Researcher: How does a nanobody grip helices crowded with lysine and arginine, with hydrophobic side chains scattered between the charges? The target is small ribosomal subunit protein bS20, from unclassified Gammaproteobacteria.

Target sequence: MANTKQAEKRNRQNEKNRQNNKWQISRMRTAIKNVRLQIAAKDYAESMNAFKIATSFIDRLESKGKIHCNTAARLKSRLNAAIKALLPVADAS

Starting nanobody: QVQLVQSGGGLVQAGGSLRLSCAASVRDLDILAMGWYRQAPGKQRELVADILIGDIIEYADSGKGRFTISRDNAKNTVYLQMNRLKPEDTAVYYCHAEYFGDGSDEAWGQGTQVTVSS

A model of the two together, with the target as the first chain:
Amino acid sequence: MANTKQAEKRNRQNEKNRQNNKWQISRMRTAIKNVRLQIAAKDYAESMNAFKIATSFIDRLESKGKIHCNTAARLKSRLNAAIKALLPVADAS
Amino acid sequence: QVQLVQSGGGLVQAGGSLRLSCAASVRDLDILAMGWYRQAPGKQRELVADILIGDIIEYADSGKGRFTISRDNAKNTVYLQMNRLKPEDTAVYYCHAEYFGDGSDEAWGQGTQVTVSS
Repeated sequence: MANTKQAEKRNRQNEKNRQNNKWQISRMRTAIKNVRLQIAAKDYAESMNAFKIATSFIDRLESKGKIHCNTAARLKSRLNAAIKALLPVADAS
Repeated sequence: QVQLVQSGGGLVQAGGSLRLSCAASVRDLDILAMGWYRQAPGKQRELVADILIGDIIEYADSGKGRFTISRDNAKNTVYLQMNRLKPEDTAVYYCHAEYFGDGSDEAWGQGTQVTVSS
């Protein structure tokens, strides 16, 4: 027969972990959407400020093993590219 | 565990349109990315379009301006609207999802054939 007290404690910890993960993902989603809002407003400086905040959430979740490093890199790369597109293209070739 | 069920596809004449759909079979799924890839015979699989968490959308150059990705959060479904189809778009189209969960991080759909005749 399984130890019911240990099973109940594990169930409570699992639920706490699931809710904490959902909360962290929601905060990351909100930060990313704020970057996109600033990009739509064509505001490079505020876009970069919002990007730094979003990057801190993305990096924190990656370091905790909550999102894969390839996914984190793709998120940051695409946000950064969208922000840089607000700037005039330099003729550097 | 997570299943992606694709629908749509088939045979269409050049200049025609198709709408692909892909539904995730589990509720309360924290999706980090969903998108569409395609593979023509003898070619490498390539990205067509994807939508990342926070509604970050990207299109491959081959379909840009003709294809539209969208998502219905209430149905956990992603769509690819393909307009002005060309014979070069002929391929098997695969839905892909990356999601957050205990030990699991991605799933692929079964694939659907799209054939564009001239």

Modeller: The starting binder sets acidic side chains against the target's K22, R74 and R78, while its CDR2 loop covers the target's M28, I32, L75 and L79. Numbering is sequential along each chain, not an antibody scheme. Every structure and outcome here reflects a computed view of the interface rather than a measurement.

Researcher: What does G101Y do in the binder's CDR3?

Modeller: The mutant ranks better and becomes the parent, the design that further mutations build on. Glycine has no steady contact, and tyrosine only grazes the target's R18. That hardly explains the gain, though replacing glycine may restrain the loop.

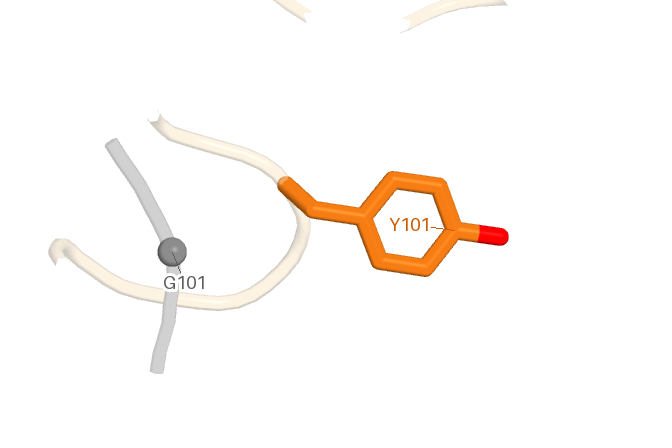
G101Y, with the old side chain gray and the new orange; target residues, blue in close-ups, are too distant to appear. Dashes in these pictures mark polar contacts in a single prediction; the description keeps to bonds found in a majority of the models.

Researcher: What about L52R in CDR2 with F100V in CDR3?

Modeller: Predicted binding is far weaker. The parent's L52 rests against the target's R74 and L75, and its F100 against the target's N21, I25 and K66. The mutant docks differently, putting R52 beside the target's R78 and V100 on the target's R29 and I32. Charge repulsion may contribute, but neither mutation is isolated.

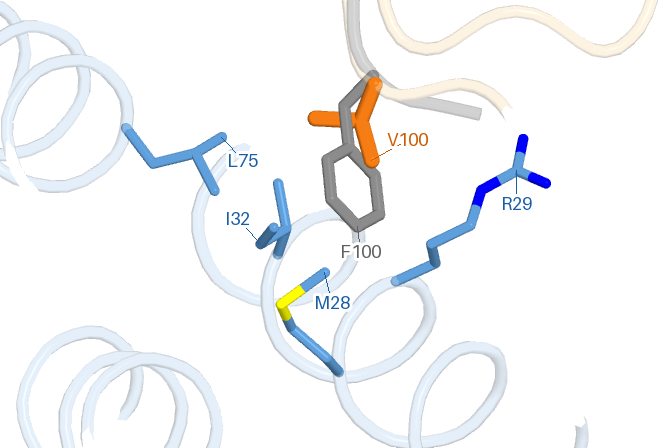
F100V with target M28, R29, I32 and L75, the parent laid onto the mutant's pose.

Researcher: And D28H in CDR1 with G54K in CDR2?

Modeller: The pair is predicted to be severely damaging. In the parent, D28 forms a salt bridge with the target's K22, and the G54 backbone hydrogen-bonds to the target's R36. The mutant cannot be placed reliably. Removing an acid while adding a base plausibly suits this positive surface poorly.

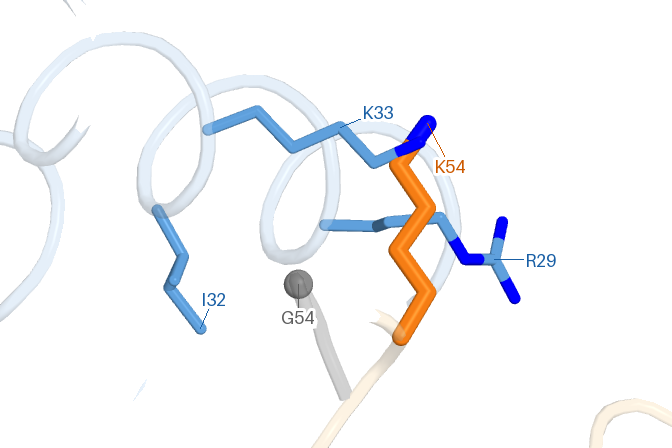
G54K laid onto the parent's pose, with target R29, I32 and K33.

Researcher: How does I53A with E98T fare?

Modeller: It ranks far worse. The binder's I53 normally nestles among the target's M28, R29 and L75, while its E98 hydrogen-bonds to the target's T71. Both replacements are shorter and may fail to reach, but there is no dependable pose to confirm that or apportion blame.

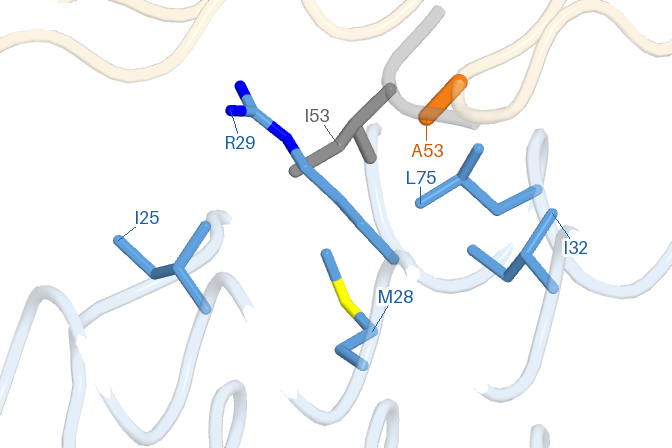
I53A with target I25, M28, R29, I32 and L75.

Researcher: What happens with L29I in CDR1?

Modeller: That mutation is predicted to be neutral, and the parent stays. Neither isomer makes steady contact with the target, so moving the branch point presumably changes little at the interface.

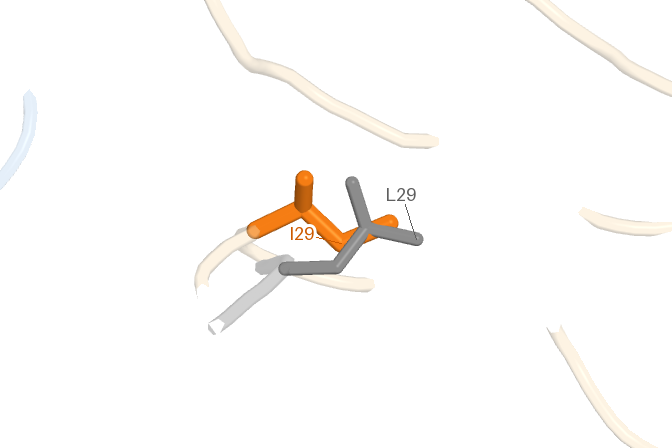
L29I, with no target residue near enough to draw.

Researcher: Suppose the new tyrosine becomes glutamine, Y101Q?

Modeller: The ranking is about the same, so tyrosine is retained. Its faint touch on the target's R18 disappears, and glutamine finds no steady partner. This suggests that the earlier gain owes more to replacing glycine than to the aromatic ring.

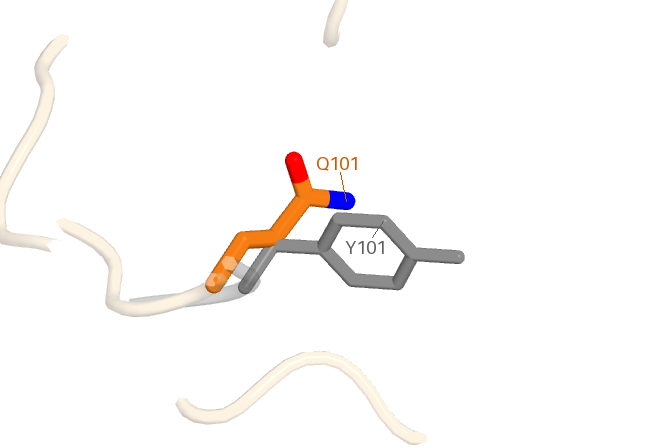
Y101Q, with no target residue within drawing range.

Researcher: What does E98S do by itself?

Modeller: The modelled interface deteriorates sharply. Glutamate in this CDR3 position lies against the target's T71 and hydrogen-bonds to it, whereas with serine no convincing arrangement emerges. A short hydroxyl side chain apparently cannot replace glutamate's reach or charge, which also fits the mutant containing E98T.

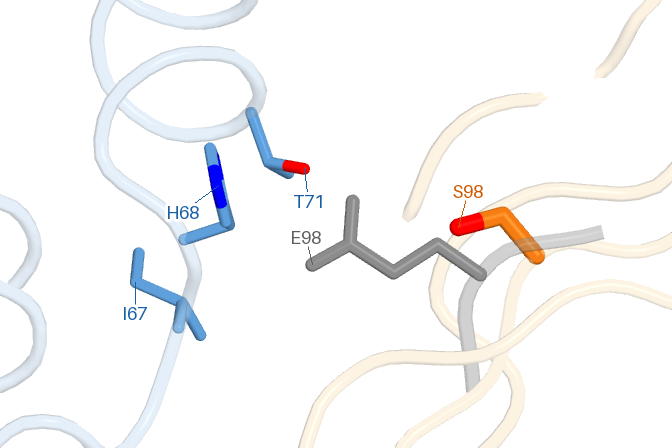
E98S with target I67, H68 and T71.

Researcher: And D30S together with D55G?

Modeller: Predicted binding is much weaker. The binder's D30 bridges to the target's K22 and R29 and leans on I25, but serine merely brushes I25 and R29. At binder position 55, a salt bridge to the target's K33 gives way to a backbone hydrogen bond to R36. The binder's L32 gains contact with the target's I25, yet the lost charge pairs probably matter more. Each mutation's share is unknown.

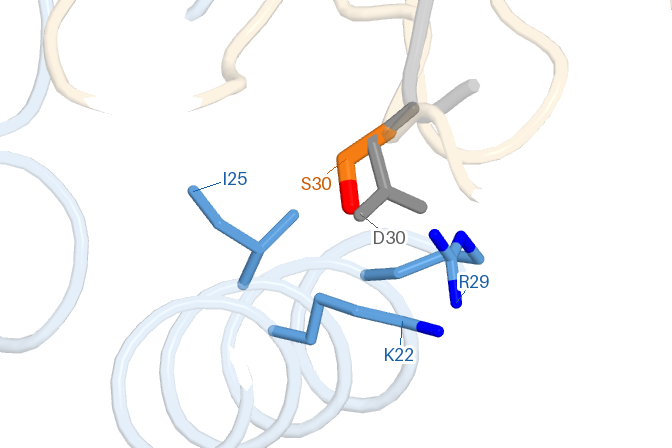
D30S with target K22, I25 and R29.

Researcher: What about adding an acid with G54E?

Modeller: The mutant ranks worse. It keeps the backbone bond to the target's R36, gains a salt bridge to R29 and lies against R29, I32 and K33. However, the binder's I53, D55 and I56 lose their respective contacts with the target's M28, K33 and I32. A side chain here seems to displace its neighbours even when its charge is complementary.

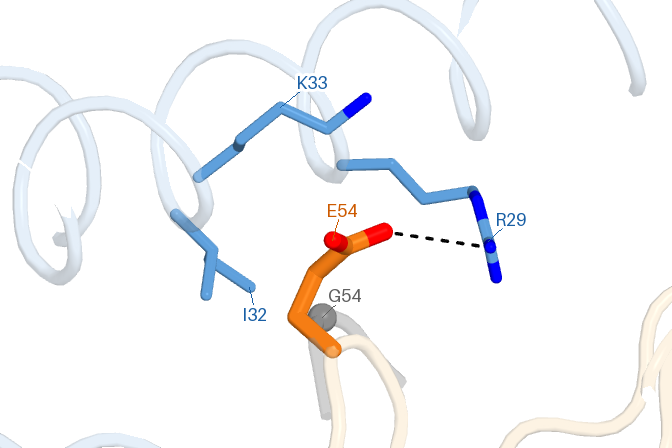
G54E with target R29, I32 and K33.

Researcher: How does the isomer swap I53L come out?

Modeller: It is predicted to be strongly deleterious. Isoleucine touches the target's M28, R29 and L75, while leucine keeps only R29. The bridge from binder D55 to target K33 also goes. Since size and hydrophobicity barely change, the likely issue is shape: isoleucine branches closer to the backbone.

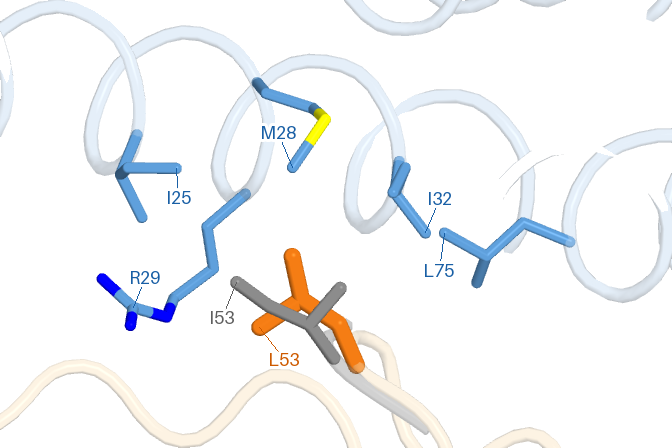
I53L with target I25, M28, R29, I32 and L75.

Researcher: What about I56V with D102Y?

Modeller: The modelled interface improves, and this mutant becomes the parent. In CDR2, I56 contacts the target's I32, R78 and L79, whereas valine contacts L75 and R78. In CDR3, D102 has no steady partner, but tyrosine lies against the target's N14 and R18 and hydrogen-bonds to E15. The binder's Y101 also settles onto R18. This wider footprint is a plausible cause, although the two mutations cannot be credited separately.

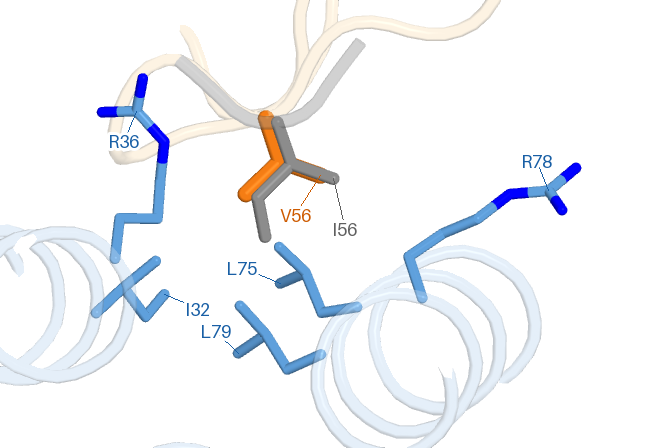
I56V with target I32, R36, L75, R78 and L79.

Researcher: What does D30F do to that parent?

Modeller: It is predicted to be tolerated, without a gain, so aspartate stays. The salt bridges to the target's K22 and R29 vanish, while phenylalanine covers K22, I25 and S26. The binder also loses Y101's contact with target R18 and Y102's bond to target E15. Packing by the large ring may offset these losses.

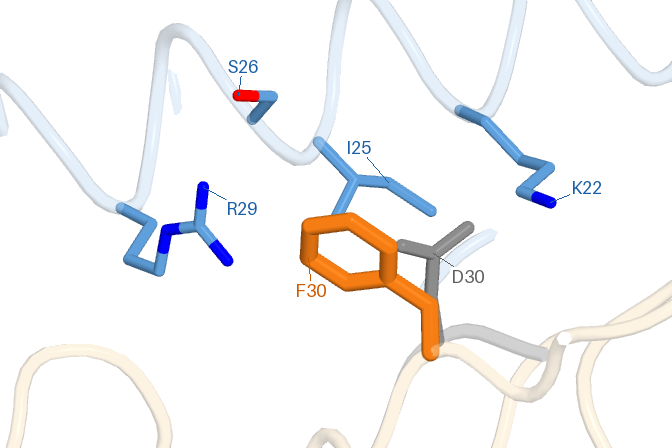
D30F with target K22, I25, S26 and R29.

Researcher: And a polar residue in CDR2, I53S?

Modeller: Predicted binding is far weaker. Serine hydrogen-bonds to the target's R29 but gives up isoleucine's fit against M28, R29 and L75. One polar bond seems poor compensation for uncovering a hydrophobic patch.

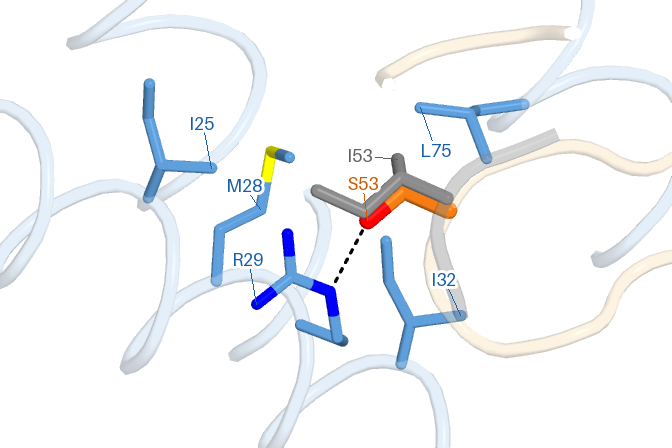
I53S with target I25, M28, R29, I32 and L75.

Researcher: How about E58K with F100S?

Modeller: Together they are predicted to be highly damaging. The parent's E58 forms salt bridges with the target's R74 and R78, and its F100 sits on the target's N21, I25 and K66. The mutant has no trustworthy pose. Lysine facing two arginines suggests repulsion, but this pair alone cannot establish that.

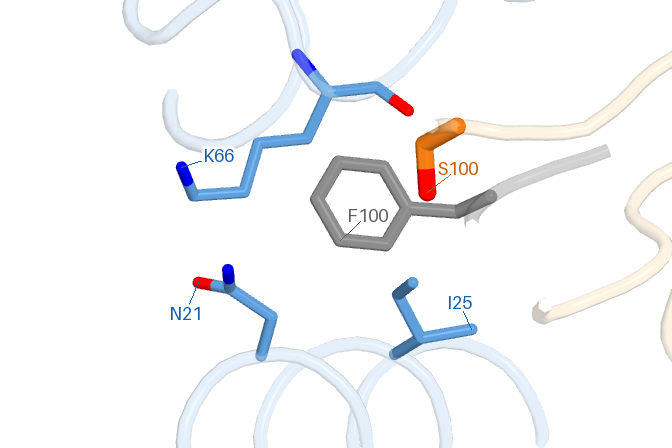
F100S laid onto the parent's pose, with target N21, I25 and K66.

Researcher: What if F100S comes with E106S instead?

Modeller: Predicted binding is essentially unchanged, and the parent is kept. S100 trades the ring's packing for a hydrogen bond to the target's K66 backbone, while binder position 106 has no steady contact either way. The binder's Y102 loses its bond to target E15 but gains a backbone bond to K66, and the binder's S104 engages target G65 and I67. The ring therefore looks replaceable, pointing to E58K as the likelier problem in the previous mutant.

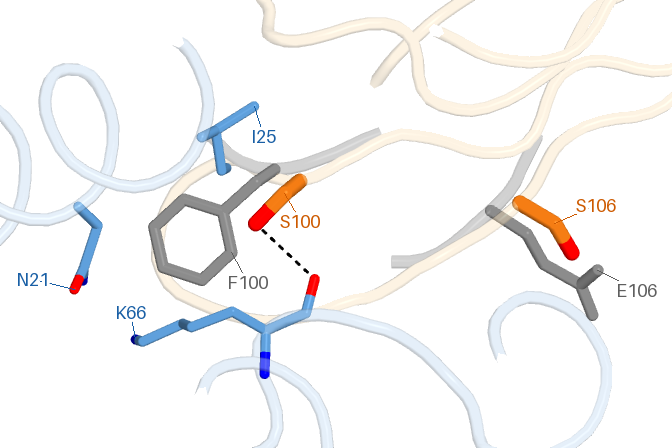
F100S and E106S, with target N21, I25 and K66.

Researcher: What follows from D30G?

Modeller: The modelled interface deteriorates. Glycine loses the salt bridges to the target's K22 and R29 and only skims I25. New packing by binder D28 on target K22, and binder L32 on target I25, does not make up the difference. Taken with serine and phenylalanine, this suggests the position needs either negative charge or substantial bulk.

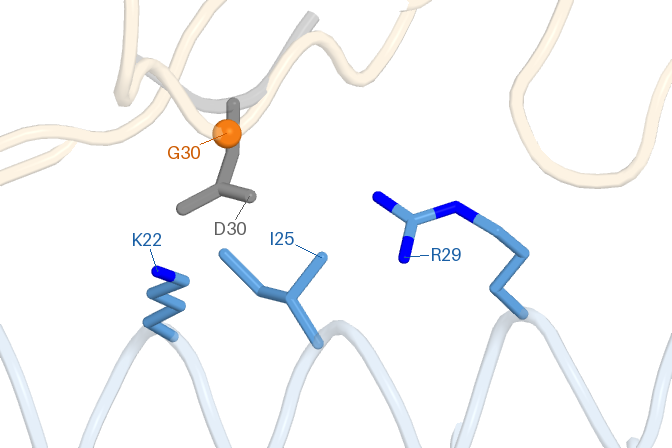
D30G with target K22, I25 and R29.

Researcher: And two tyrosines, D50Y and F100Y?

Modeller: This mutant ranks far worse. D50's salt bridge to the target's R74 is gone, and Y50 just brushes the target's R29. Binder position 100 moves from the target's N21, I25 and K66 to R78 and L79, while binder E98 loses target H68. Such different partners imply a reoriented binder, though either mutation could be responsible.

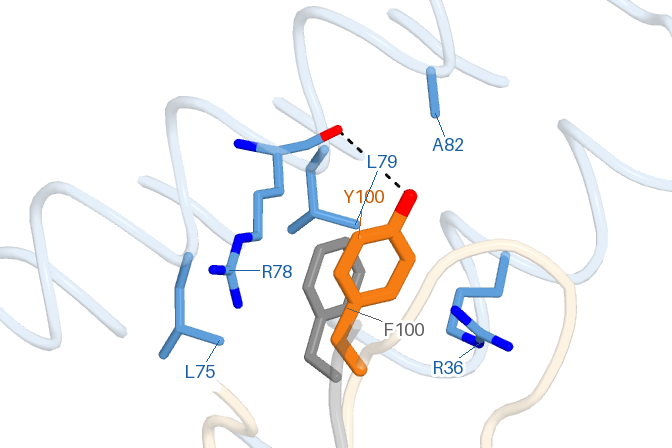
F100Y with target R36, L75, R78, L79 and A82, the parent laid onto the mutant's pose.

Researcher: What does F100S do alongside D105G?

Modeller: The combination is predicted to be neutral and is not carried forward. Serine retains only a light touch on the target's I25 and K66, and binder position 105 has no steady partner before or after. Other contacts shuffle: for example, the binder's D50 gains a bridge to target R78 while its E58 loses one to target R74. These exchanges may roughly cancel.

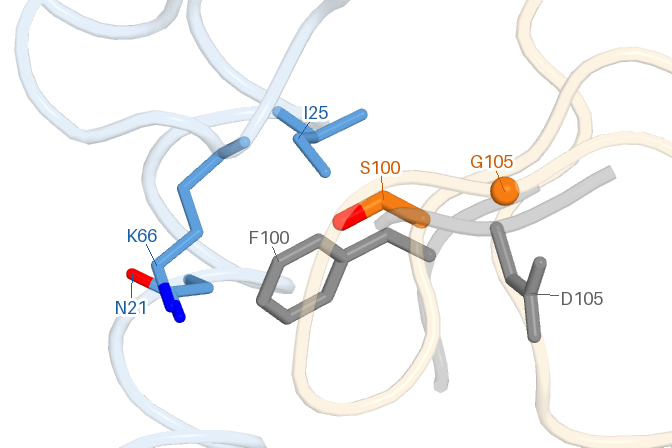
F100S and D105G, with target N21, I25 and K66.

Researcher: Which design is best overall?

Modeller: The one carrying G101Y, I56V and D102Y. It ranks far better than the start, with moderate confidence in its predicted interface.

Final sequence: QVQLVQSGGGLVQAGGSLRLSCAASVRDLDILAMGWYRQAPGKQRELVADILIGDVIEYADSGKGRFTISRDNAKNTVYLQMNRLKPEDTAVYYCHAEYFYYGSDEAWGQGTQVTVSS

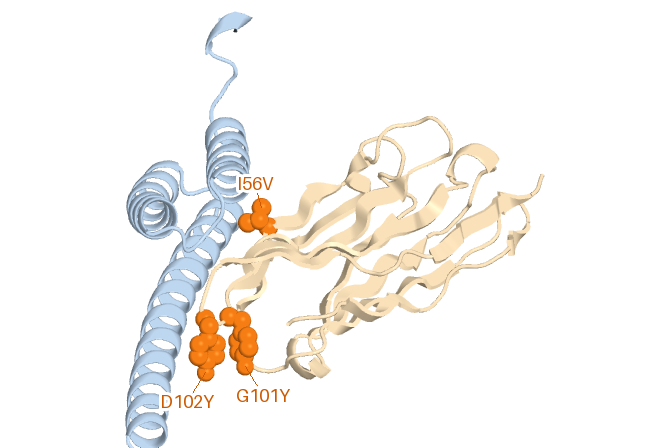
The final complex, target pale blue and binder pale orange, with side chains that differ from the start as orange spheres.

Researcher: So what does this target want from a binder?

Modeller: The predictions favor a closely fitted hydrophobic centre surrounded by acids. The binder's I53 fits the target's M28 and L75, supported by binder L52 and V56. The binder's D28, D50, D55 and E58 pair with target lysines and arginines, though none is mutated alone. Binder position 98 favors glutamate reaching the target's T71, and binder position 30 accepts aspartate or phenylalanine. The binder's Y101 and Y102 extend the interface around the target's R18, while its F100 can give way to serine in some combinations.

They disfavor reshaping the binder's I53, shortening its E98, replacing its G54 with a long side chain, or leaving its position 30 small and uncharged. Adding positive charge opposite this basic surface is probably also best avoided.